The target was a DinB-like domain-containing protein. Its site was a mostly helical surface, mixing hydrophobic and acidic side chains, and the binder was a nanobody.

Target sequence: MWAGRNTTGHSIYGEDQMTLNEFLEDAFNVEHEYLMDALGDLKPDELMWRAGPEANPIGWILWHMTRVEDMWFQFFIQRQTEIWARDGWDEKFGLPARDNGFDHTPEQVAAFPAYNLSEMLQYGEFVRAATLSYLKTVTPEQMDEVPRDARPEMSVGRIFRQVIGEIYQHQGHIAYLKGLMRDAK

Starting nanobody: EVKLVESGGGLVQPGGSLRLSCAASGGSFDYTLMGWYRQTPGKQRDLVADIIGKRFTNYGDSVKGRFTISRDNTKNTVYLQMNSLKPEDTAVYYCARRDFVVVDGKVVEIYYWGQGTQVTVSS

Modelled complex:
Amino acid sequence: MWAGRNTTGHSIYGEDQMTLNEFLEDAFNVEHEYLMDALGDLKPDELMWRAGPEANPIGWILWHMTRVEDMWFQFFIQRQTEIWARDGWDEKFGLPARDNGFDHTPEQVAAFPAYNLSEMLQYGEFVRAATLSYLKTVTPEQMDEVPRDARPEMSVGRIFRQVIGEIYQHQGHIAYLKGLMRDAK
Amino acid sequence: EVKLVESGGGLVQPGGSLRLSCAASGGSFDYTLMGWYRQTPGKQRDLVADIIGKRFTNYGDSVKGRFTISRDNTKNTVYLQMNSLKPEDTAVYYCARRDFVVVDGKVVEIYYWGQGTQVTVSS
């Protein structure tokens, strides 16, 4: 039952106030829509197209951003095995269990294999559902908690901001690359 | 709440074609993971094809190149175009929607199934 059923029937605080958790949930949901629109009708031979030898292709970017969300919320905060390895997605794609693309060289990016986009997006659905499930459990007090003493600047709230910043940034990169690729054809 | 209604099944000769349709209602449709599965007696339902987003598809090995899944979000409908049909394609075909939810602290898939439509390919 939503907060609009308090003991007095008054809803002066519940009707008009967006909570931080509601804001974050909306941000994740809108990012998902933008990402799907940016990917649009991407063809298999476009997934690993590179604008140049130093550029990251859409397929690498999508894998990287999904792996990073999985790492922050499952491994870093909750001390759980990342969904990637836990559910065998690493084996399905023939990719390393402990790689998310951090510090990849241009040569490593160039060697990154093409994959089935539907399957990678399905992995992304598990990751996002887990992120949103975790978000539902987080209280305002927990937003200030620091999961790892070695990273005192990375409170739970800071991690949410970090991930949102990264997924919107990378979604924007994907959208831009789609446009650039169409102009090159 | 989610309801899926298949249509387009029937009897067809080997080499023929059929188009299955699946009308969805009772929830948000765009960007959902939708699919077609098939079942022969005594066996589990096997993935034929799935689609996430507008065009991102995956196919079972035995149907690649012959079957095409597509969707029309304005009609909340998923299609399966089946060409070059073979007797081994004979099965009940089910439309499915796959949602991702948390049960007991774990993310799991929940399937919403249609009633199925029979496809029979007979020589």

All structures and binding changes came from computational prediction, not from experiment. Residues are numbered sequentially along each chain, not by an antibody scheme. Each variant was built on and compared with the reference, the best design up to that point.

Arg55Ser + Phe56Ile changed CDR2, where the arginine lay against target Asp41 and the phenylalanine covered target Leu39, Gly40, Leu42, Leu117, Ser118 and Leu121. Predicted binding improved, and this variant became the reference. Ser55 hydrogen-bonded to the Asp41 backbone, Ile56 kept all that packing except Leu42, and binder Asn58 gained a hydrogen bond to target Asn116. The smaller pair may have seated the loop better, despite losing a backbone hydrogen bond to Ser118.

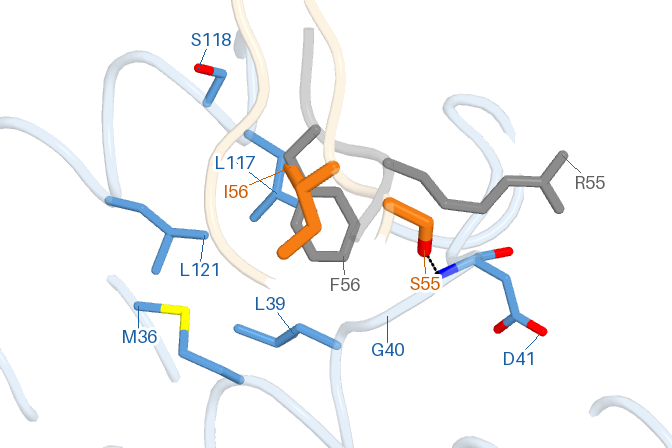
Arg55Ser + Phe56Ile near target Leu39, Asp41 and Leu121, with old side chains gray, new ones orange and target residues blue. Only one of the repeated predictions is pictured each time, with dashes for its possible hydrogen bonds; only those that persist from model to model count as bonds in the text.

Phe100Gly + Lys106Gln altered a CDR3 ring resting on target Glu125 and Phe126, and a lysine with no consistent partner. Predicted binding was greatly reduced, and no reliable pose emerged. Lost packing and a looser backbone at position 100 were plausible causes, although neither mutation was tested alone.

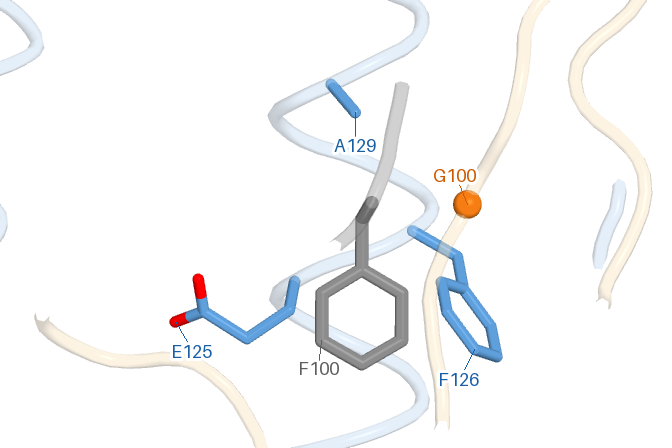
Phe100Gly beside target Glu125, Phe126 and Ala129.

Arg98Phe + Phe100His replaced the same ring and an arginine hydrogen-bonded to target Gln122. The pair was computed to be highly unfavorable, leaving the binding mode uncertain. Phenylalanine cannot supply that hydrogen bond, and histidine may have been too polar beside target Phe126.

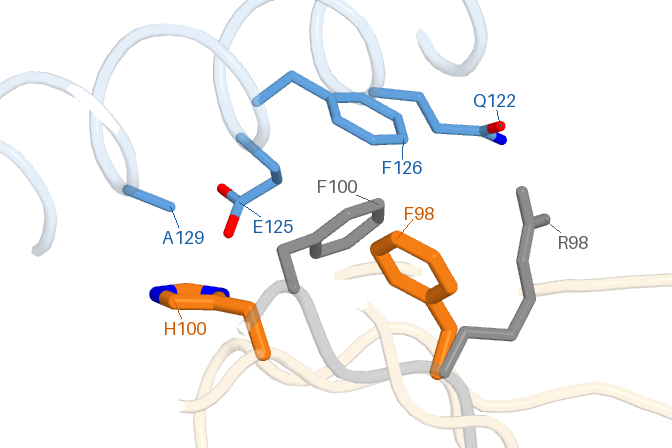
Arg98Phe + Phe100His overlaid on the reference pose, near target Gln122, Glu125 and Phe126.

In Asn58Val + Phe100Trp, the original residues bonded to target Asn116 and leaned on target Glu125 and Phe126, respectively. The variant was predicted to bind far worse and could not be placed reliably. Valine lacks the bonding amide, while tryptophan may have crowded the helix.

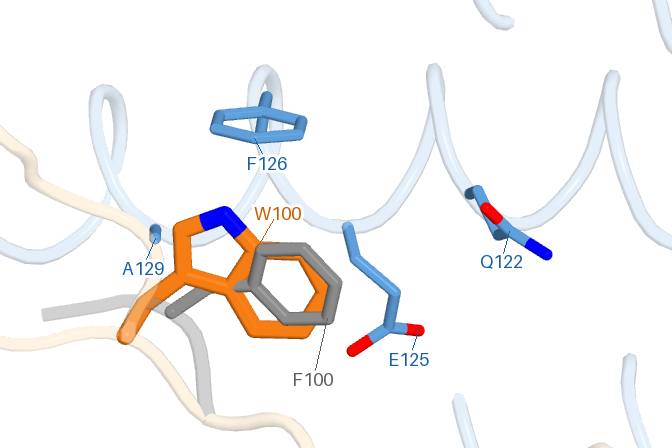
Phe100Trp superimposed on the reference pose, with target Glu125, Phe126 and Ala129.

Tyr31Asn + Ile56Val involved two loops. The CDR1 tyrosine contacted target Glu33 and Met36 and hydrogen-bonded to Asp37, while the isoleucine sat among target Leu39, Leu117 and Leu121. These mutations were expected to reduce affinity sharply. With no dependable structure, a reasonable inference was that the shorter side chains buried too little surface.

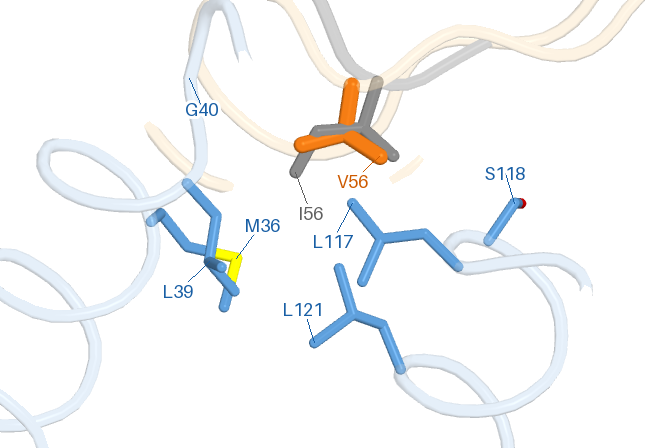
Ile56Val among target Leu39, Leu117 and Leu121.

Tyr31Ala + Thr57Val changed that tyrosine again, along with a threonine that only grazed target Ser118. Predicted binding fell steeply, and the pose was unresolved. Both variants lacking Tyr31 had fared badly, suggesting that its ring and hydroxyl mattered, though each carried a second mutation.

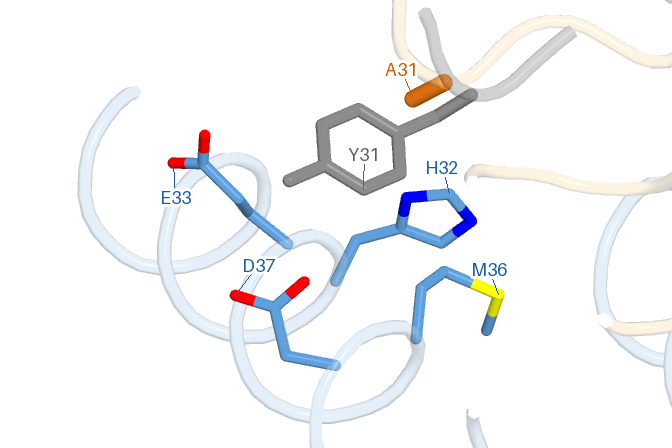
Tyr31Ala facing target Glu33, Met36 and Asp37.

Arg98Gln + Glu109Tyr exchanged the arginine bonded to target Gln122 and a glutamate lying against target Phe126. This was expected to hurt binding considerably, and no trustworthy contacts could be read. Glutamine may have lacked the arginine's reach or charge, or tyrosine may have needed too much room.

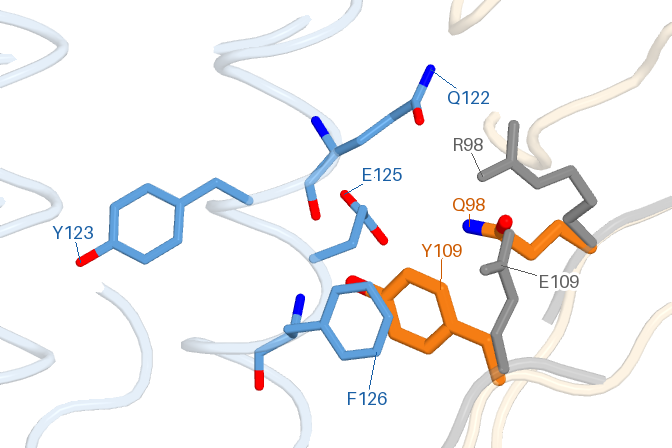
Arg98Gln + Glu109Tyr laid over the reference pose, near target Gln122 and Phe126.

Ser55Tyr + Val107Trp enlarged the serine bonded to the target's Asp41 backbone and a valine nestled against target Phe126, Ala129 and Ala130. The result was computed to be strongly unfavorable, with no settled pose. Both small residues sat close to the target, where large rings probably fitted poorly.

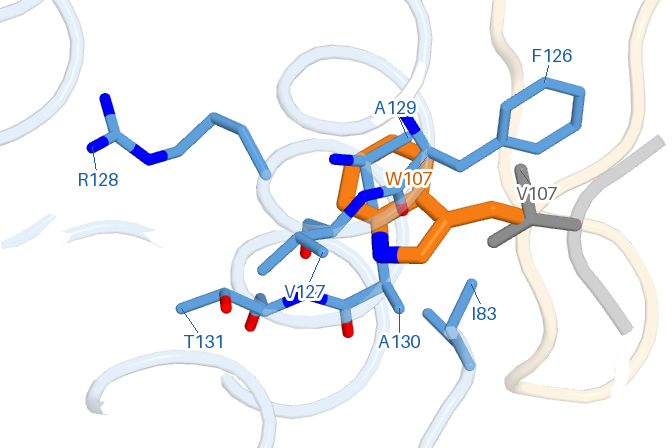
Val107Trp overlaid on the reference pose, against target Phe126, Ala129 and Ala130.

Ile52Trp + Asn58Gln replaced an isoleucine touching target Leu121 and Glu125, and the asparagine bonded to target Asn116. Predicted binding was reduced. Trp52 additionally reached target Met36 and Gln122, and Gln58 bonded to target Ser118 instead. However, binder Leu33 lost its contact with Gln122, and binder Asp50 lost its hydrogen bonds to Ser118 and Gln122. The larger side chains seemed to gain contacts at their neighbors' expense.

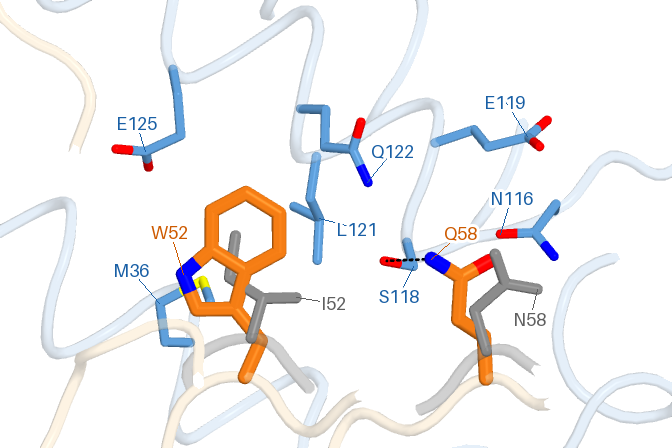
Ile52Trp + Asn58Gln with target Met36, Asn116, Ser118 and Gln122.

Lys106Arg + Glu109Pro changed the unpartnered CDR3 lysine and the glutamate beside target Phe126. The pair was expected to enhance affinity and was carried forward. Arg106 formed a salt bridge with target Asp87, though it also lay against the like-charged target Arg86. Pro109 kept the Phe126 contact, and binder Phe100 reached target Ala129. Meanwhile, binder Asp50 and Arg98 lost hydrogen bonds to target Ser118 and Gln122, respectively, and binder Val102 left target Ser133. The benefit may have come from the salt bridge or from removing a negative charge near an acidic helix.

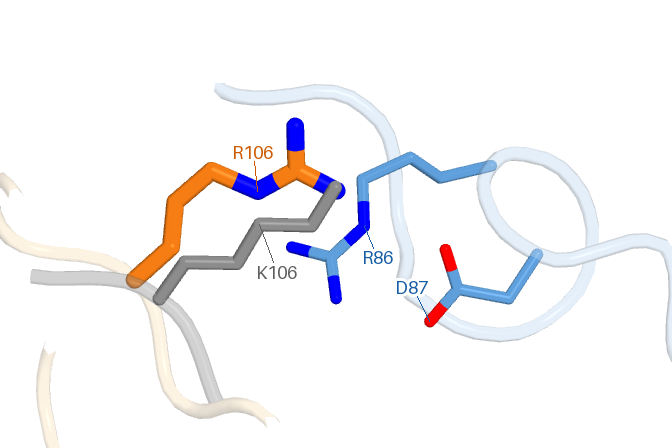
Lys106Arg beside target Arg86 and Asp87.

Ile52Val + Ser55Arg shortened the isoleucine, then touching target Met36, Leu121 and Glu125, and restored arginine where serine now bonded to the target's Gly40 backbone. The variant was predicted to bind much worse, and its placement was uncertain. Valine may have left a gap, while arginine, like tyrosine earlier, may have been too large at position 55.

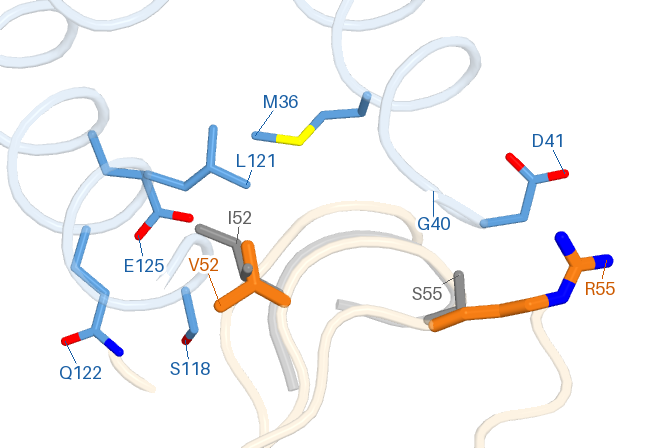
Ile52Val + Ser55Arg near target Met36, Gly40, Asp41 and Leu121.

Phe100Tyr + Arg106Lys added a hydroxyl to the ring against target Glu125, Phe126 and Ala129, and reverted the arginine paired with target Asp87. Predicted binding was heavily reduced, with no credible pose. Because lysine had been tolerated in earlier references, an awkwardly buried hydroxyl seemed the likelier cause, though this was not isolated.

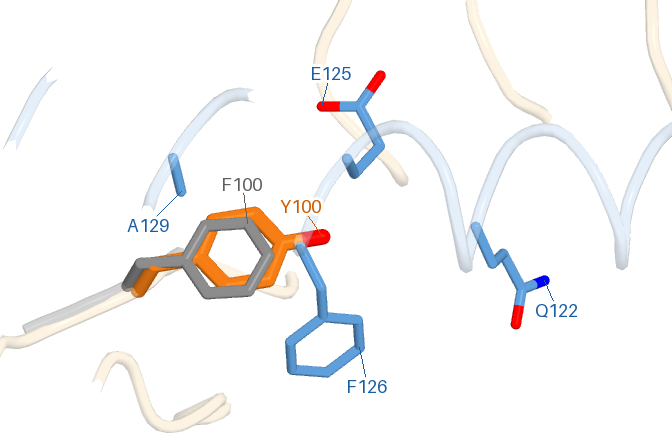
Phe100Tyr next to target Glu125, Phe126 and Ala129.

Phe100Leu + Pro109Lys replaced that same ring and the proline touching target Phe126. The combination was computed to be favorable and became the reference. Both new residues kept their predecessors' partners. Binder Val102 regained target Ser133 and binder Val107 regained Phe126, while binder Asp50 lost its bond to target Gln122. A compact but still hydrophobic leucine may have let CDR3 settle closer, and lysine may have suited the acidic surroundings.

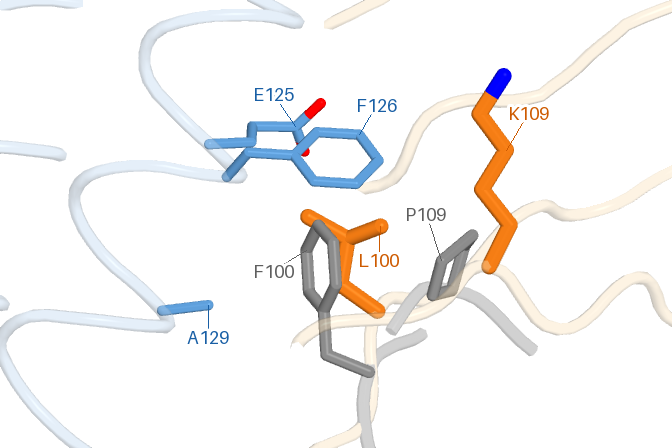
Phe100Leu + Pro109Lys around target Glu125, Phe126 and Ala129.

Thr57Val + Arg98Leu altered the threonine skimming target Ser118 and the arginine, which now formed a salt bridge with target Glu125. This was expected to reduce affinity severely, and the complex was poorly defined. Loss of the charge pair was a likely reason, consistent with the earlier neutral replacements of Arg98.

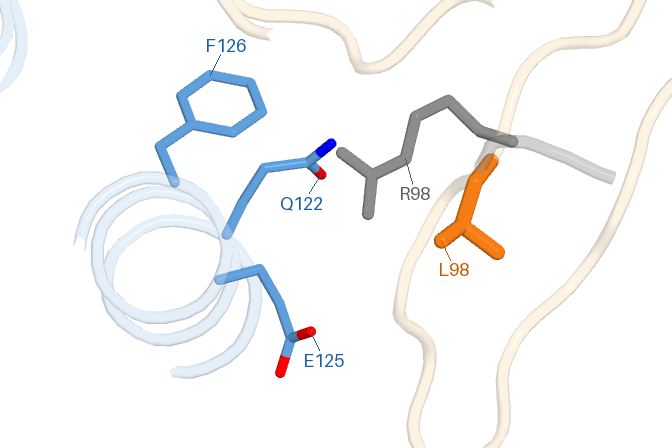
Arg98Leu opposite target Gln122, Glu125 and Phe126.

Ile52Asn + Val107Phe changed the isoleucine against target Met36, Ser118, Leu121 and Glu125, and the valine against target Phe126, Ala129 and Ala130. Binding was predicted to be far worse, without a well-supported pose. A polar amide probably suited the first patch poorly, and a ring may have overfilled the second.

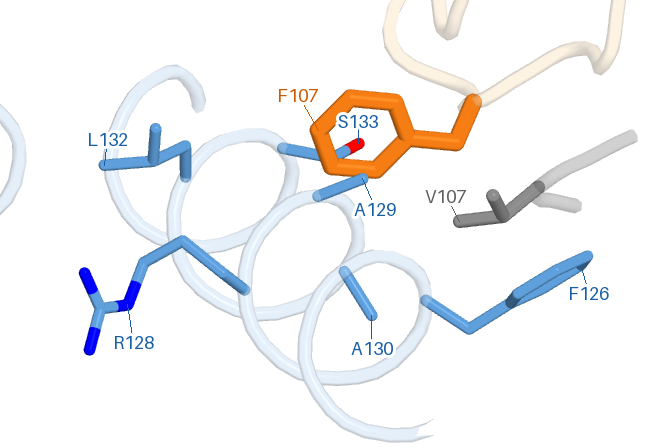
Val107Phe superimposed on the reference pose, with target Phe126, Ala129 and Ala130.

Asp50Ser + Ile52Asn paired the same isoleucine mutation with a change to an aspartate only lightly touching target Ser118 and Gln122. The pair was expected to hurt binding badly, and the orientation was again uncertain. Since Asp50 made so little contact, lost hydrophobic packing at position 52 was the more plausible explanation.

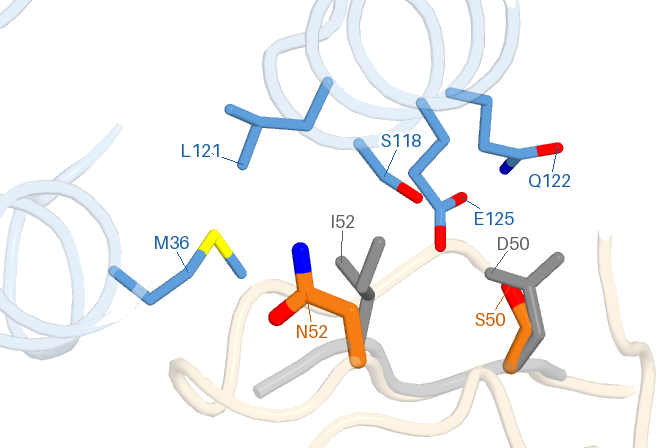
Asp50Ser + Ile52Asn laid over the reference pose, near target Met36, Ser118, Leu121 and Gln122.

The best design overall carried Arg55Ser + Phe56Ile + Phe100Leu + Lys106Arg + Glu109Lys. It was predicted to bind far better than the start, although its interface was modelled with only moderate confidence.

Final nanobody: EVKLVESGGGLVQPGGSLRLSCAASGGSFDYTLMGWYRQTPGKQRDLVADIIGKSITNYGDSVKGRFTISRDNTKNTVYLQMNSLKPEDTAVYYCARRDLVVVDGRVVKIYYWGQGTQVTVSS

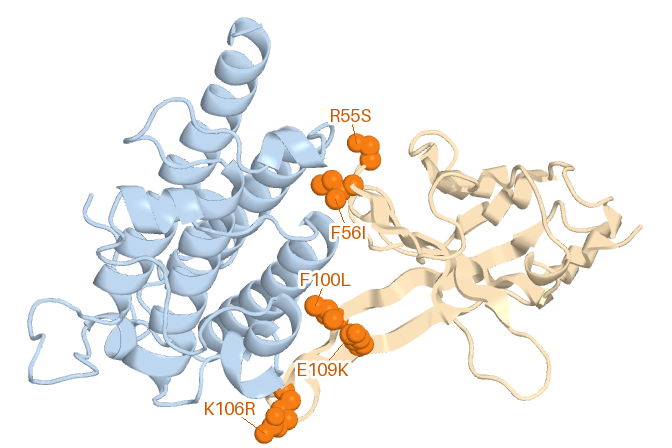
The final complex, with the target pale blue, the binder pale orange and side chains that differ from the start as orange spheres.

Overall, the predictions favored moderately sized aliphatic side chains on the target's hydrophobic patches: binder Ile52 on Met36 and Leu121, Ile56 among Leu39, Leu117 and Leu121, and Leu100 and Val107 around Phe126 and Ala129. Polar contacts framed these, with binder Tyr31 bonding to target Asp37, a small Ser55 to the backbone at Gly40, Asn58 to Asn116, and a positive Arg98 to Glu125. Binder Arg106 and Lys109 were less certain preferences, particularly as Arg106 ended near target Arg86 without its salt bridge.

The predictions disfavored variants with bulky residues at binder positions 52, 55 or 107, a shorter or polar residue at 52, glycine or a polar or larger ring at 100, or the loss of Tyr31 or Arg98. Because mutations always came in pairs, each of these single-position preferences remained an inference.